The target was a CdiI immunity protein domain-containing protein from Actinopolyspora.

Target sequence: MNEENAFETRFREAQLEDGHWRTASTDDYLAMWRELVALCEDGYDDITDEYEFDLQARDALEIALNDPALNEHEEISELRARVFEIDARIRDILCDHPVKNPDSHPWWNCYIPRFGRRDFAEDVYSRYGLSIRIVD

Starting minibinder: MSEKEARRRERLEYALEFLRDYFPGDPRLRRLYSELVEAGLENRELRRLLYRIVFFIERNGGRPRRGSRRLRDLLRRLFSRLRRFRRRR

Backbone model:
């Protein structure tokens, strides 16, 4: 059965209104966010531009969590809980010093993991002047 | 293909599809799509430039003519880098 419910329909509309070109389901964005966090826990392995690209999944989830129409749906509580569970994992590994102004950027985009693979760590240093631990 | 390379391809495809839709009057983005994907997989600087264009658009959403000139210059630089990459075969 290929039924799209009202929550997912509004989710897609909210993404398009914010200017996101490609839309996916809430489950798809949760999987993307979870996958990024798991990669960070093992050591993110690409450059900072790739990292910022991957963070877009969390941006999409935030749009949904703040959408007034979606917040009238009972499904929002489960979505929030699942997002916050993944958030807690990466918050445990972020540096405590921001690399962007936290007043104008969300927390996932202000703070960099304290460790990463060589390509990531070197690019973090090149871009931000921040030394993080290299994991092999 | 490694997982890292697969993720790079996915990002490149997303970025190029975004740019094709944003610049519907530029046939190069459609005509050279496969070449840009393959070049981006192998050329770090071309990949960074592509992402920089996408991020600029998303953060500034159709800005005034000054932003438009900047976008056109960035796009011109993207295709210039692609041309240099293709000539090095």
């Amino acid at each position: 059965m290929n039924e799209e419910n009202a929550f997912e329909t509004r989710f897609r509309e909210a993404q398009l209104e914010d200017g996101h070109w490609r839309t996916a389901s809430t489950d798809d964005y949760l999987a993307m966010w979870r996958e990024l966090v798991a990669l960070c826990e093992d050591g993110y392995d690409d450059i900072t531009d790739e990292y910022e690209f991957d963070l877009q999944a969390r941006d999409a989830l935030e749009i949904a969590l703040n959408d007034p129409a979606l917040n009238e749906h009972e499904e929002i509580s489960e979505l929030r809980a699942r997002v916050f569970e993944i958030d807690a994992r990466i918050r445990d590994i972020l540096c405590d010093h921001p690399v962007k102004n936290p007043d104008s950027h969300p927390w996932w985009n202000c703070y960099i993991p304290r460790f990463g693979r060589r390509d990531f760590a070197e690019d973090v240093y090149s871009r931000y002047g921040l030394s993080i631990r290299i994991v092999d | 293909m490694s997982e890292k390379e697969a993720r790079r391809r996915e990002r490149l495809e997303y970025a190029l599809e975004f740019l094709r839709d944003y610049f519907p009057g530029d046939p190069r983005l459609r005509r050279l799509y496969s070449e840009l994907v393959e070049a981006g997989l192998e050329n770090r600087e071309l990949r960074r430039l592509l992402y920089r264009i996408v991020f600029f658009i998303e953060r500034n959403g159709g800005r005034p003519r000054r932003g438009s000139r900047r976008l056109r210059d960035l796009l011109r630089r993207l295709f210039s880098r692609l041309r240099r990459f293709r000539r090095r075969r």

All structures and binding effects described here were computed, not measured.

Against the starting design, the Arg11Lys/Tyr14Arg variant lost heavily on predicted affinity. In binder helix 1, Arg11 had formed salt bridges with target Glu50 and Asp54 and a hydrogen bond with Tyr44, while binder Tyr14 lay against target Trp21, Arg22 and Phe53. The variant could not be placed reliably. Either the shorter cation or the missing aromatic ring may have been responsible.

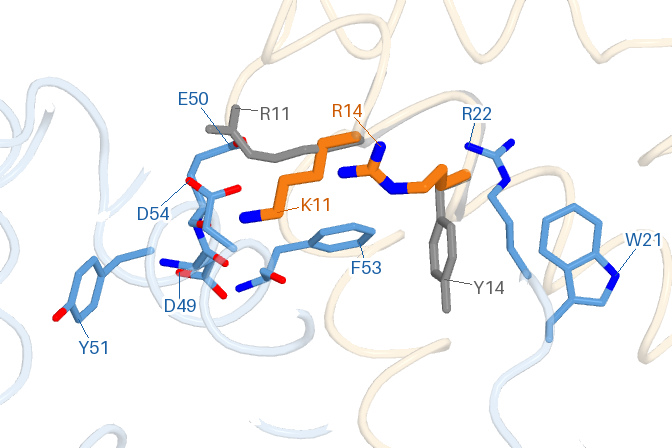
Arg11Lys/Tyr14Arg laid onto the earlier pose, with old side chains gray, new ones orange, and target Trp21, Arg22, Glu50, Phe53 and Asp54 blue. Here and below, any dashes link polar atoms that lie close in one sampled model; the text goes by what most predictions agree on, which may be fewer bonds.

Lys4Leu gave a much worse predicted binder. Lys4, in helix 1, had paired with target Asp119 and hydrogen-bonded to the backbone of Asp45. Leucine can do neither, which may explain why no dependable binding mode emerged.

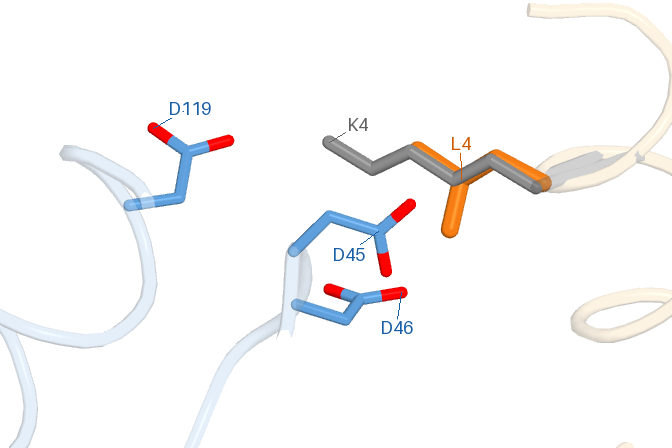
Lys4Leu laid onto the earlier pose, beside target Asp45, Asp46 and Asp119.

Predicted affinity after Arg47Gln was sharply reduced. Arg47, in binder helix 3, had formed a salt bridge with target Glu50. The variant's placement was uncertain, suggesting that a neutral amide could not replace the charge.

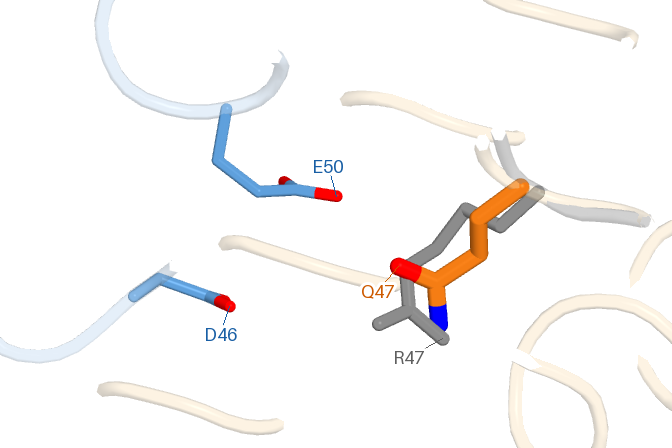
Arg47Gln laid onto the earlier pose, beside target Asp46 and Glu50.

The Arg8Phe variant, set against the starting design, was a far weaker predicted binder. A helix 1 arginine paired with target Asp46 gave way to a hydrophobic ring, probably ill suited to these acidic surroundings, and no reliable complex was obtained.

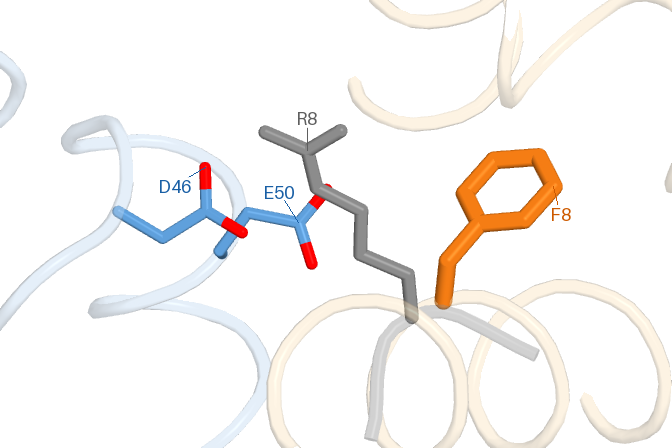
Arg8Phe laid onto the earlier pose, beside target Asp46 and Glu50.

Ala15His/Arg48Glu lost to the starting design by a wide margin on predicted affinity. Binder Ala15 had rested on target Phe53, and binder Arg48 had bridged target Asp49 and Asp123. Histidine may have crowded the ring, or glutamate repelled the aspartates, but the variant's position was too uncertain to tell.

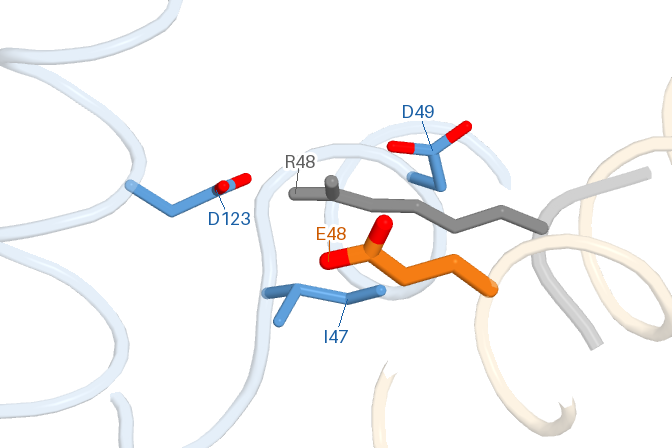
Arg48Glu with target Ile47, Asp49 and Asp123.

Arg7Gln/Arg11Ala made a much worse binder in the predictions. The pair removed the helix 1 charges that had engaged target Asp45, Glu50 and Asp54, and left no well-defined complex. The starting design remained the best design so far.

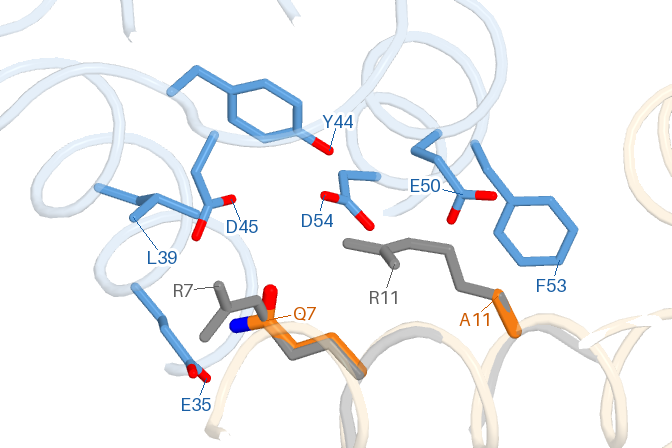
Arg7Gln/Arg11Ala laid onto the earlier pose, near target Tyr44, Asp45, Glu50, Phe53 and Asp54.

Computed affinity after Arg52Gln improved, and the substitution was carried forward. Neither side chain at this helix 3 position touched the target consistently. Elsewhere, binder Arg8 and Arg47 settled against target Glu50, while binder Lys4 lost its packing against target Asp45, so the benefit was probably indirect.

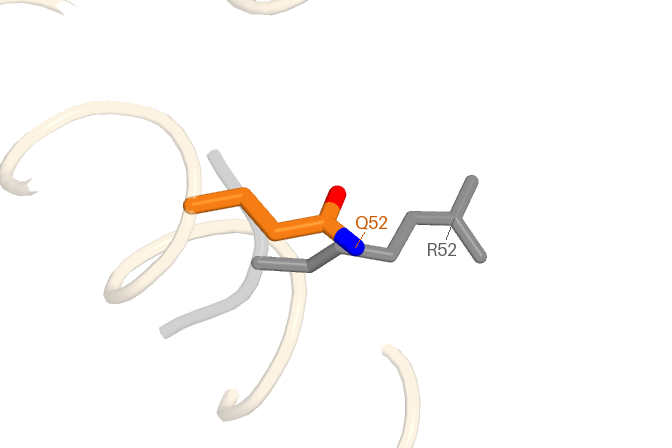
Arg52Gln, with no target residue near enough to draw.

The Phe55Gly variant, set against the best design so far, was a weaker predicted binder. Phe55, in helix 3, had covered target Glu52, Phe53 and Gln56, whereas glycine made no lasting contact. New contacts elsewhere, including a backbone hydrogen bond between binder Gly62 and target Gly19, apparently did not make up for the ring. Glycine may also have loosened the helix.

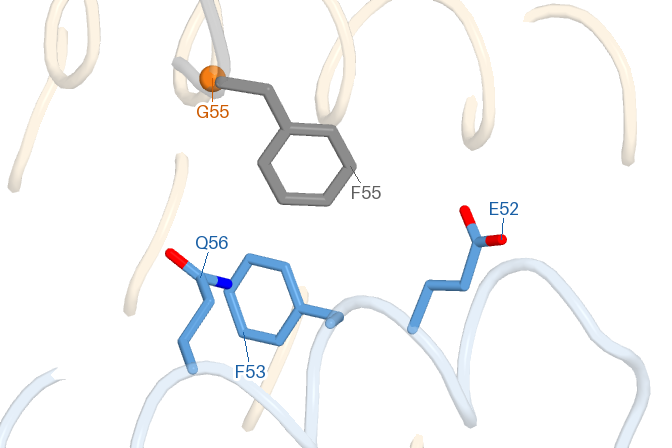
Phe55Gly with target Glu52, Phe53 and Gln56.

Against the best design so far, Gly62Pro roughly tied on predicted affinity and was not kept. The loop glycine had only grazed target Asp18 and Gly19. Proline lay against target Glu17 and Asp18, and binder Glu58 gained a hydrogen bond to target His20, but the added contact brought no evident benefit.

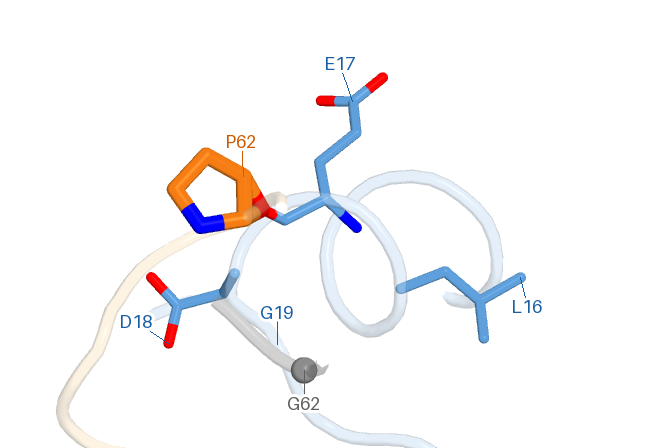
Gly62Pro, with the old binder laid onto the new pose, beside target Leu16, Glu17, Asp18 and Gly19.

Arg44His gave a worse predicted binder. Arg44, in helix 3, had leaned on target Ile47 and paired with Asp49 and Asp123. Histidine, shorter and mostly neutral, kept none of these contacts. Binder Arg48 picked up target Asp123, seemingly without compensating in full.

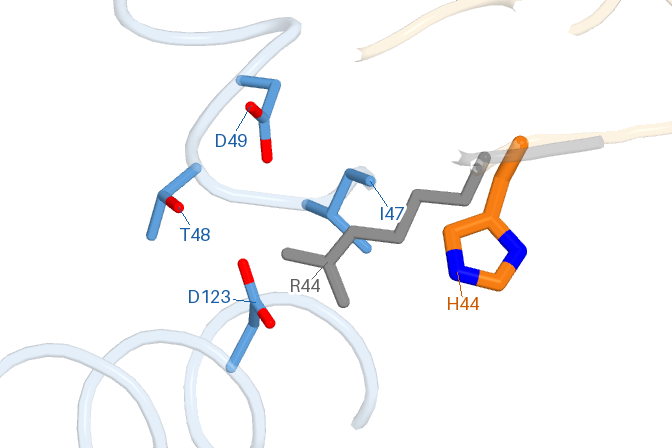
Arg44His with target Ile47, Thr48, Asp49 and Asp123.

Modelled affinity after Phe79Arg was reduced. Neither residue at this helix 4 position made a persistent target contact, and salt bridges elsewhere were both gained and lost, so the contacts gave no clear explanation. Replacing a hydrophobic ring with a charge may have disturbed the binder's own fold.

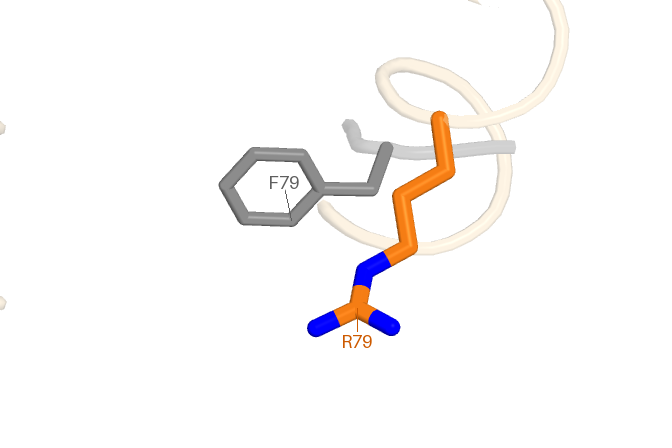
Phe79Arg, with no target residue near enough to draw.

The Phe18Leu/Glu58Ser variant, set against the best design so far, was a stronger predicted binder, and both substitutions were retained. In helix 1, Leu18 preserved the phenylalanine's contact with target Trp21. In helix 3, Ser58 only brushed target Asp18, Gly19 and Gln56, much as glutamate had. Removing a negative charge near an aspartate may have helped, but neither substitution was tested alone.

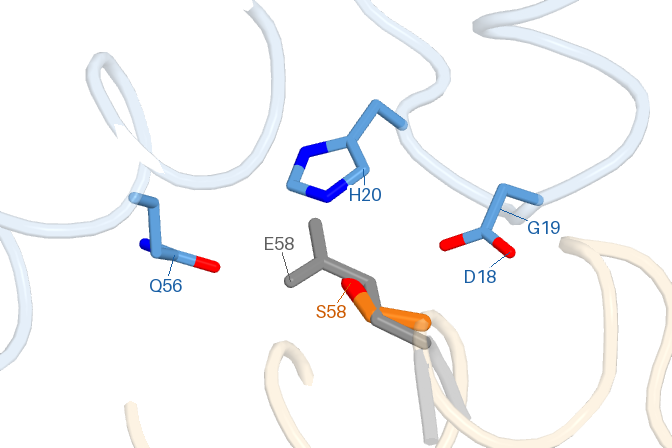
Glu58Ser with target Asp18, Gly19, His20 and Gln56.

Against this new best design, Ser58Leu lost on predicted affinity. Leucine kept only a marginal contact with target Gln56, and the binder shifted, losing the salt bridge between its Arg44 and target Asp49 among other changes. This polar edge probably offered a larger hydrophobic side chain little chance of burial.

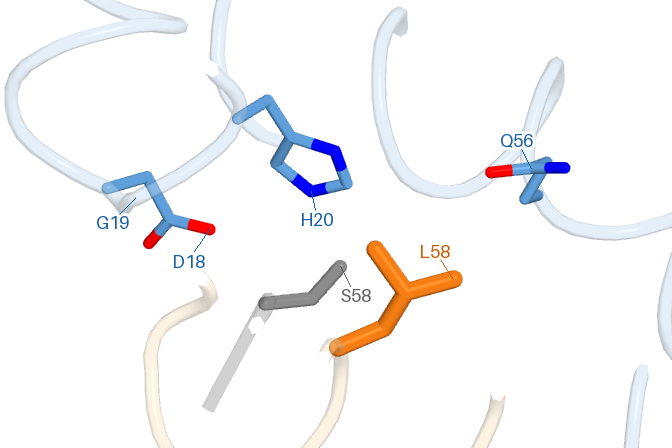
Ser58Leu with target Asp18, Gly19, His20 and Gln56.

Tyr14Phe/Arg44Glu made a worse binder in the predictions. Binder Phe14 retained the tyrosine's contacts with target Arg22 and Phe53. Binder Glu44 still touched target Ile47 but lost the salt bridges to Asp49 and Asp123, making the charge reversal the likelier, though unproven, cause.

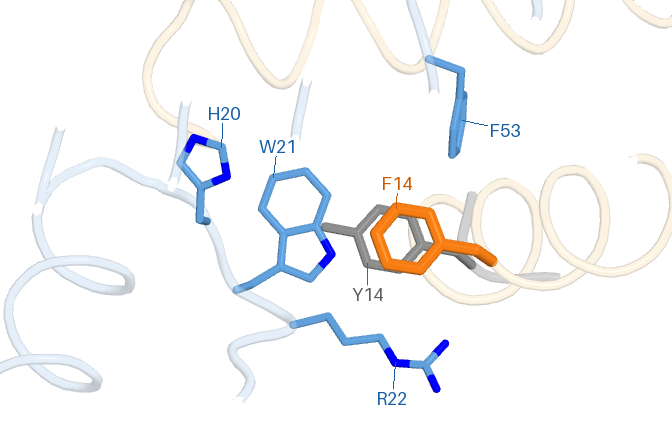
Tyr14Phe with target His20, Trp21, Arg22 and Phe53.

Predicted affinity after Arg8Ser/Arg63Gln was greatly reduced. Binder Ser8 hydrogen-bonded to target Glu50 but gave up the salt bridge to Asp46. Binder loop position 63 had no stable target contact before or after, so the contacts pointed tentatively to position 8.

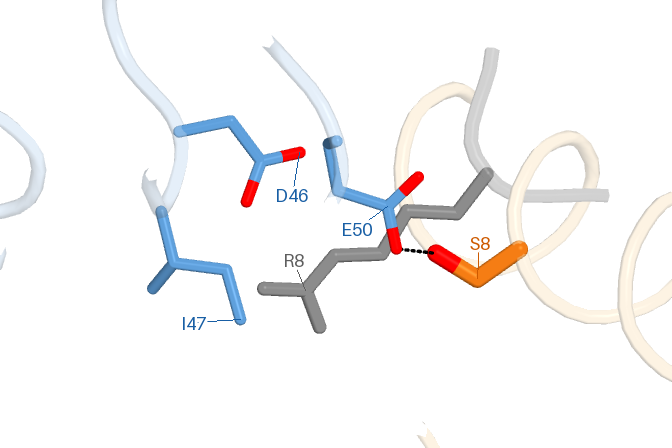
Arg8Ser with target Asp46, Ile47 and Glu50.

The Arg8Glu variant, set against the best design so far, was a far weaker predicted binder. In place of a salt bridge, it put a carboxylate close to those of target Asp46 and Glu50. Repulsion probably contributed, but the poor results of the phenylalanine- and serine-bearing variants suggested a need for the positive charge itself.

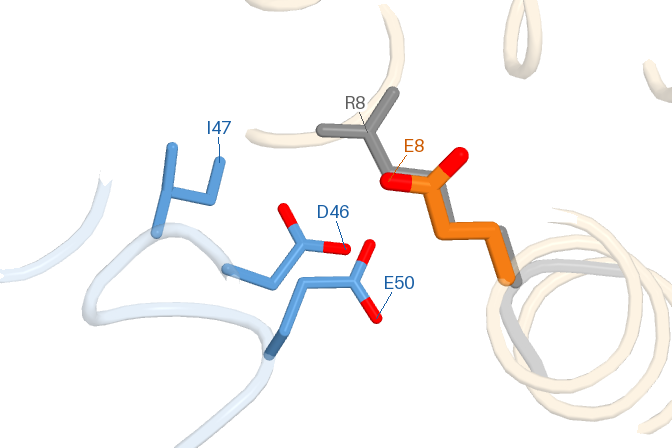
Arg8Glu with target Asp46, Ile47 and Glu50.

Against the best design so far, Arg44Gln/Ser58Asp lost on computed affinity. Binder Gln44 stayed against target Ile47 without the salt bridges to Asp49 and Asp123, while binder Asp58 only skimmed target His20 and Gln56. Both substitutions made the binder less positive opposite an acidic surface, and either could have contributed.

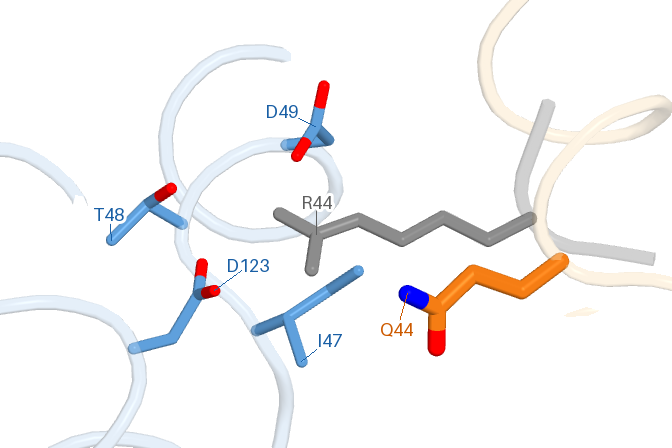
Arg44Gln with target Ile47, Thr48, Asp49 and Asp123.

Glu10Arg/Arg11Lys gave a better predicted binder and was kept. In helix 1, position 10 made no sustained target contact either way. Lys11 lost the arginine's contact with target Phe53, kept its salt bridge to Asp54 and added one to Glu50. The binder shifted, bringing its Arg8, Leu18 and Tyr22 to target Asp119, Phe53 and Trp21, respectively, while its Lys4 lost the hydrogen bond to target Asp45. The gain could have come from this repositioning or from the higher net positive charge. Lysine at position 11 was evidently tolerated here, so the first trial's loss may have reflected Tyr14Arg or the different sequence background.

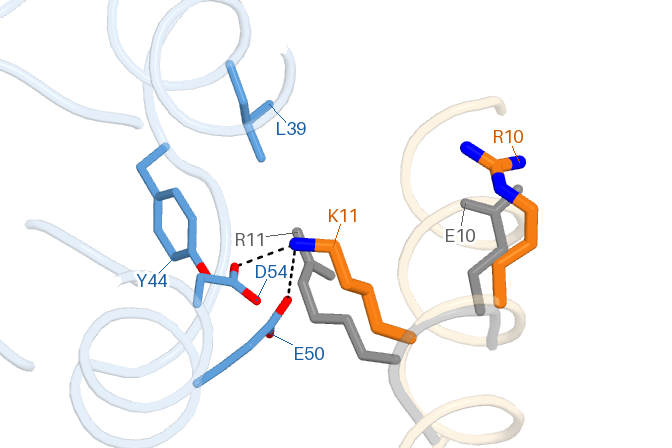
Glu10Arg/Arg11Lys, with the old binder laid onto the new pose, beside target Leu39, Tyr44, Glu50 and Asp54.

The best design overall carried Glu10Arg/Arg11Lys/Phe18Leu/Arg52Gln/Glu58Ser and was predicted to bind far better than the starting design.

Final sequence: MSEKEARRRRKLEYALELLRDYFPGDPRLRRLYSELVEAGLENRELRRLLYQIVFFISRNGGRPRRGSRRLRDLLRRLFSRLRRFRRRR

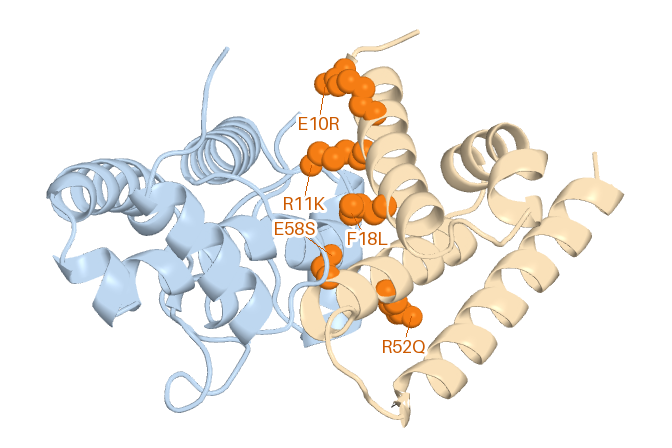
The final complex, with the target pale blue, the binder pale orange and the substituted side chains as orange spheres.

The predictions favored a binder that met the target's acidic surface with positive side chains on two helices. In helix 1, Lys4, Arg7, Arg8 and Lys11 together engaged target Asp45, Asp46, Glu50, Asp54 and Asp119. In helix 3, Arg47 paired with target Asp46, and binder Arg48 with target Asp49 and Asp123. Single substitutions supported cations most directly at binder positions 4, 8, 44 and 47, although Arg44 retained only its contact with target Ile47 in the final model.

Beside these charges, the predictions favored aromatic or hydrophobic cover for the target's rings: binder Tyr14, Leu18, Tyr51, Val54 and Phe55 surrounded target Phe53, and binder Tyr22 and Ile57 lay against target Trp21. Of these, only Phe55 was tested alone. Neutral polar residues suited binder position 52, where glutamine ultimately hydrogen-bonded to target Asp49, and position 58, where serine outperformed leucine. The changes to avoid were neutralizing or reversing the helix 1 and helix 3 cations listed above, removing the ring of binder Phe55, and replacing binder Phe79 with arginine, even though it lay outside the interface.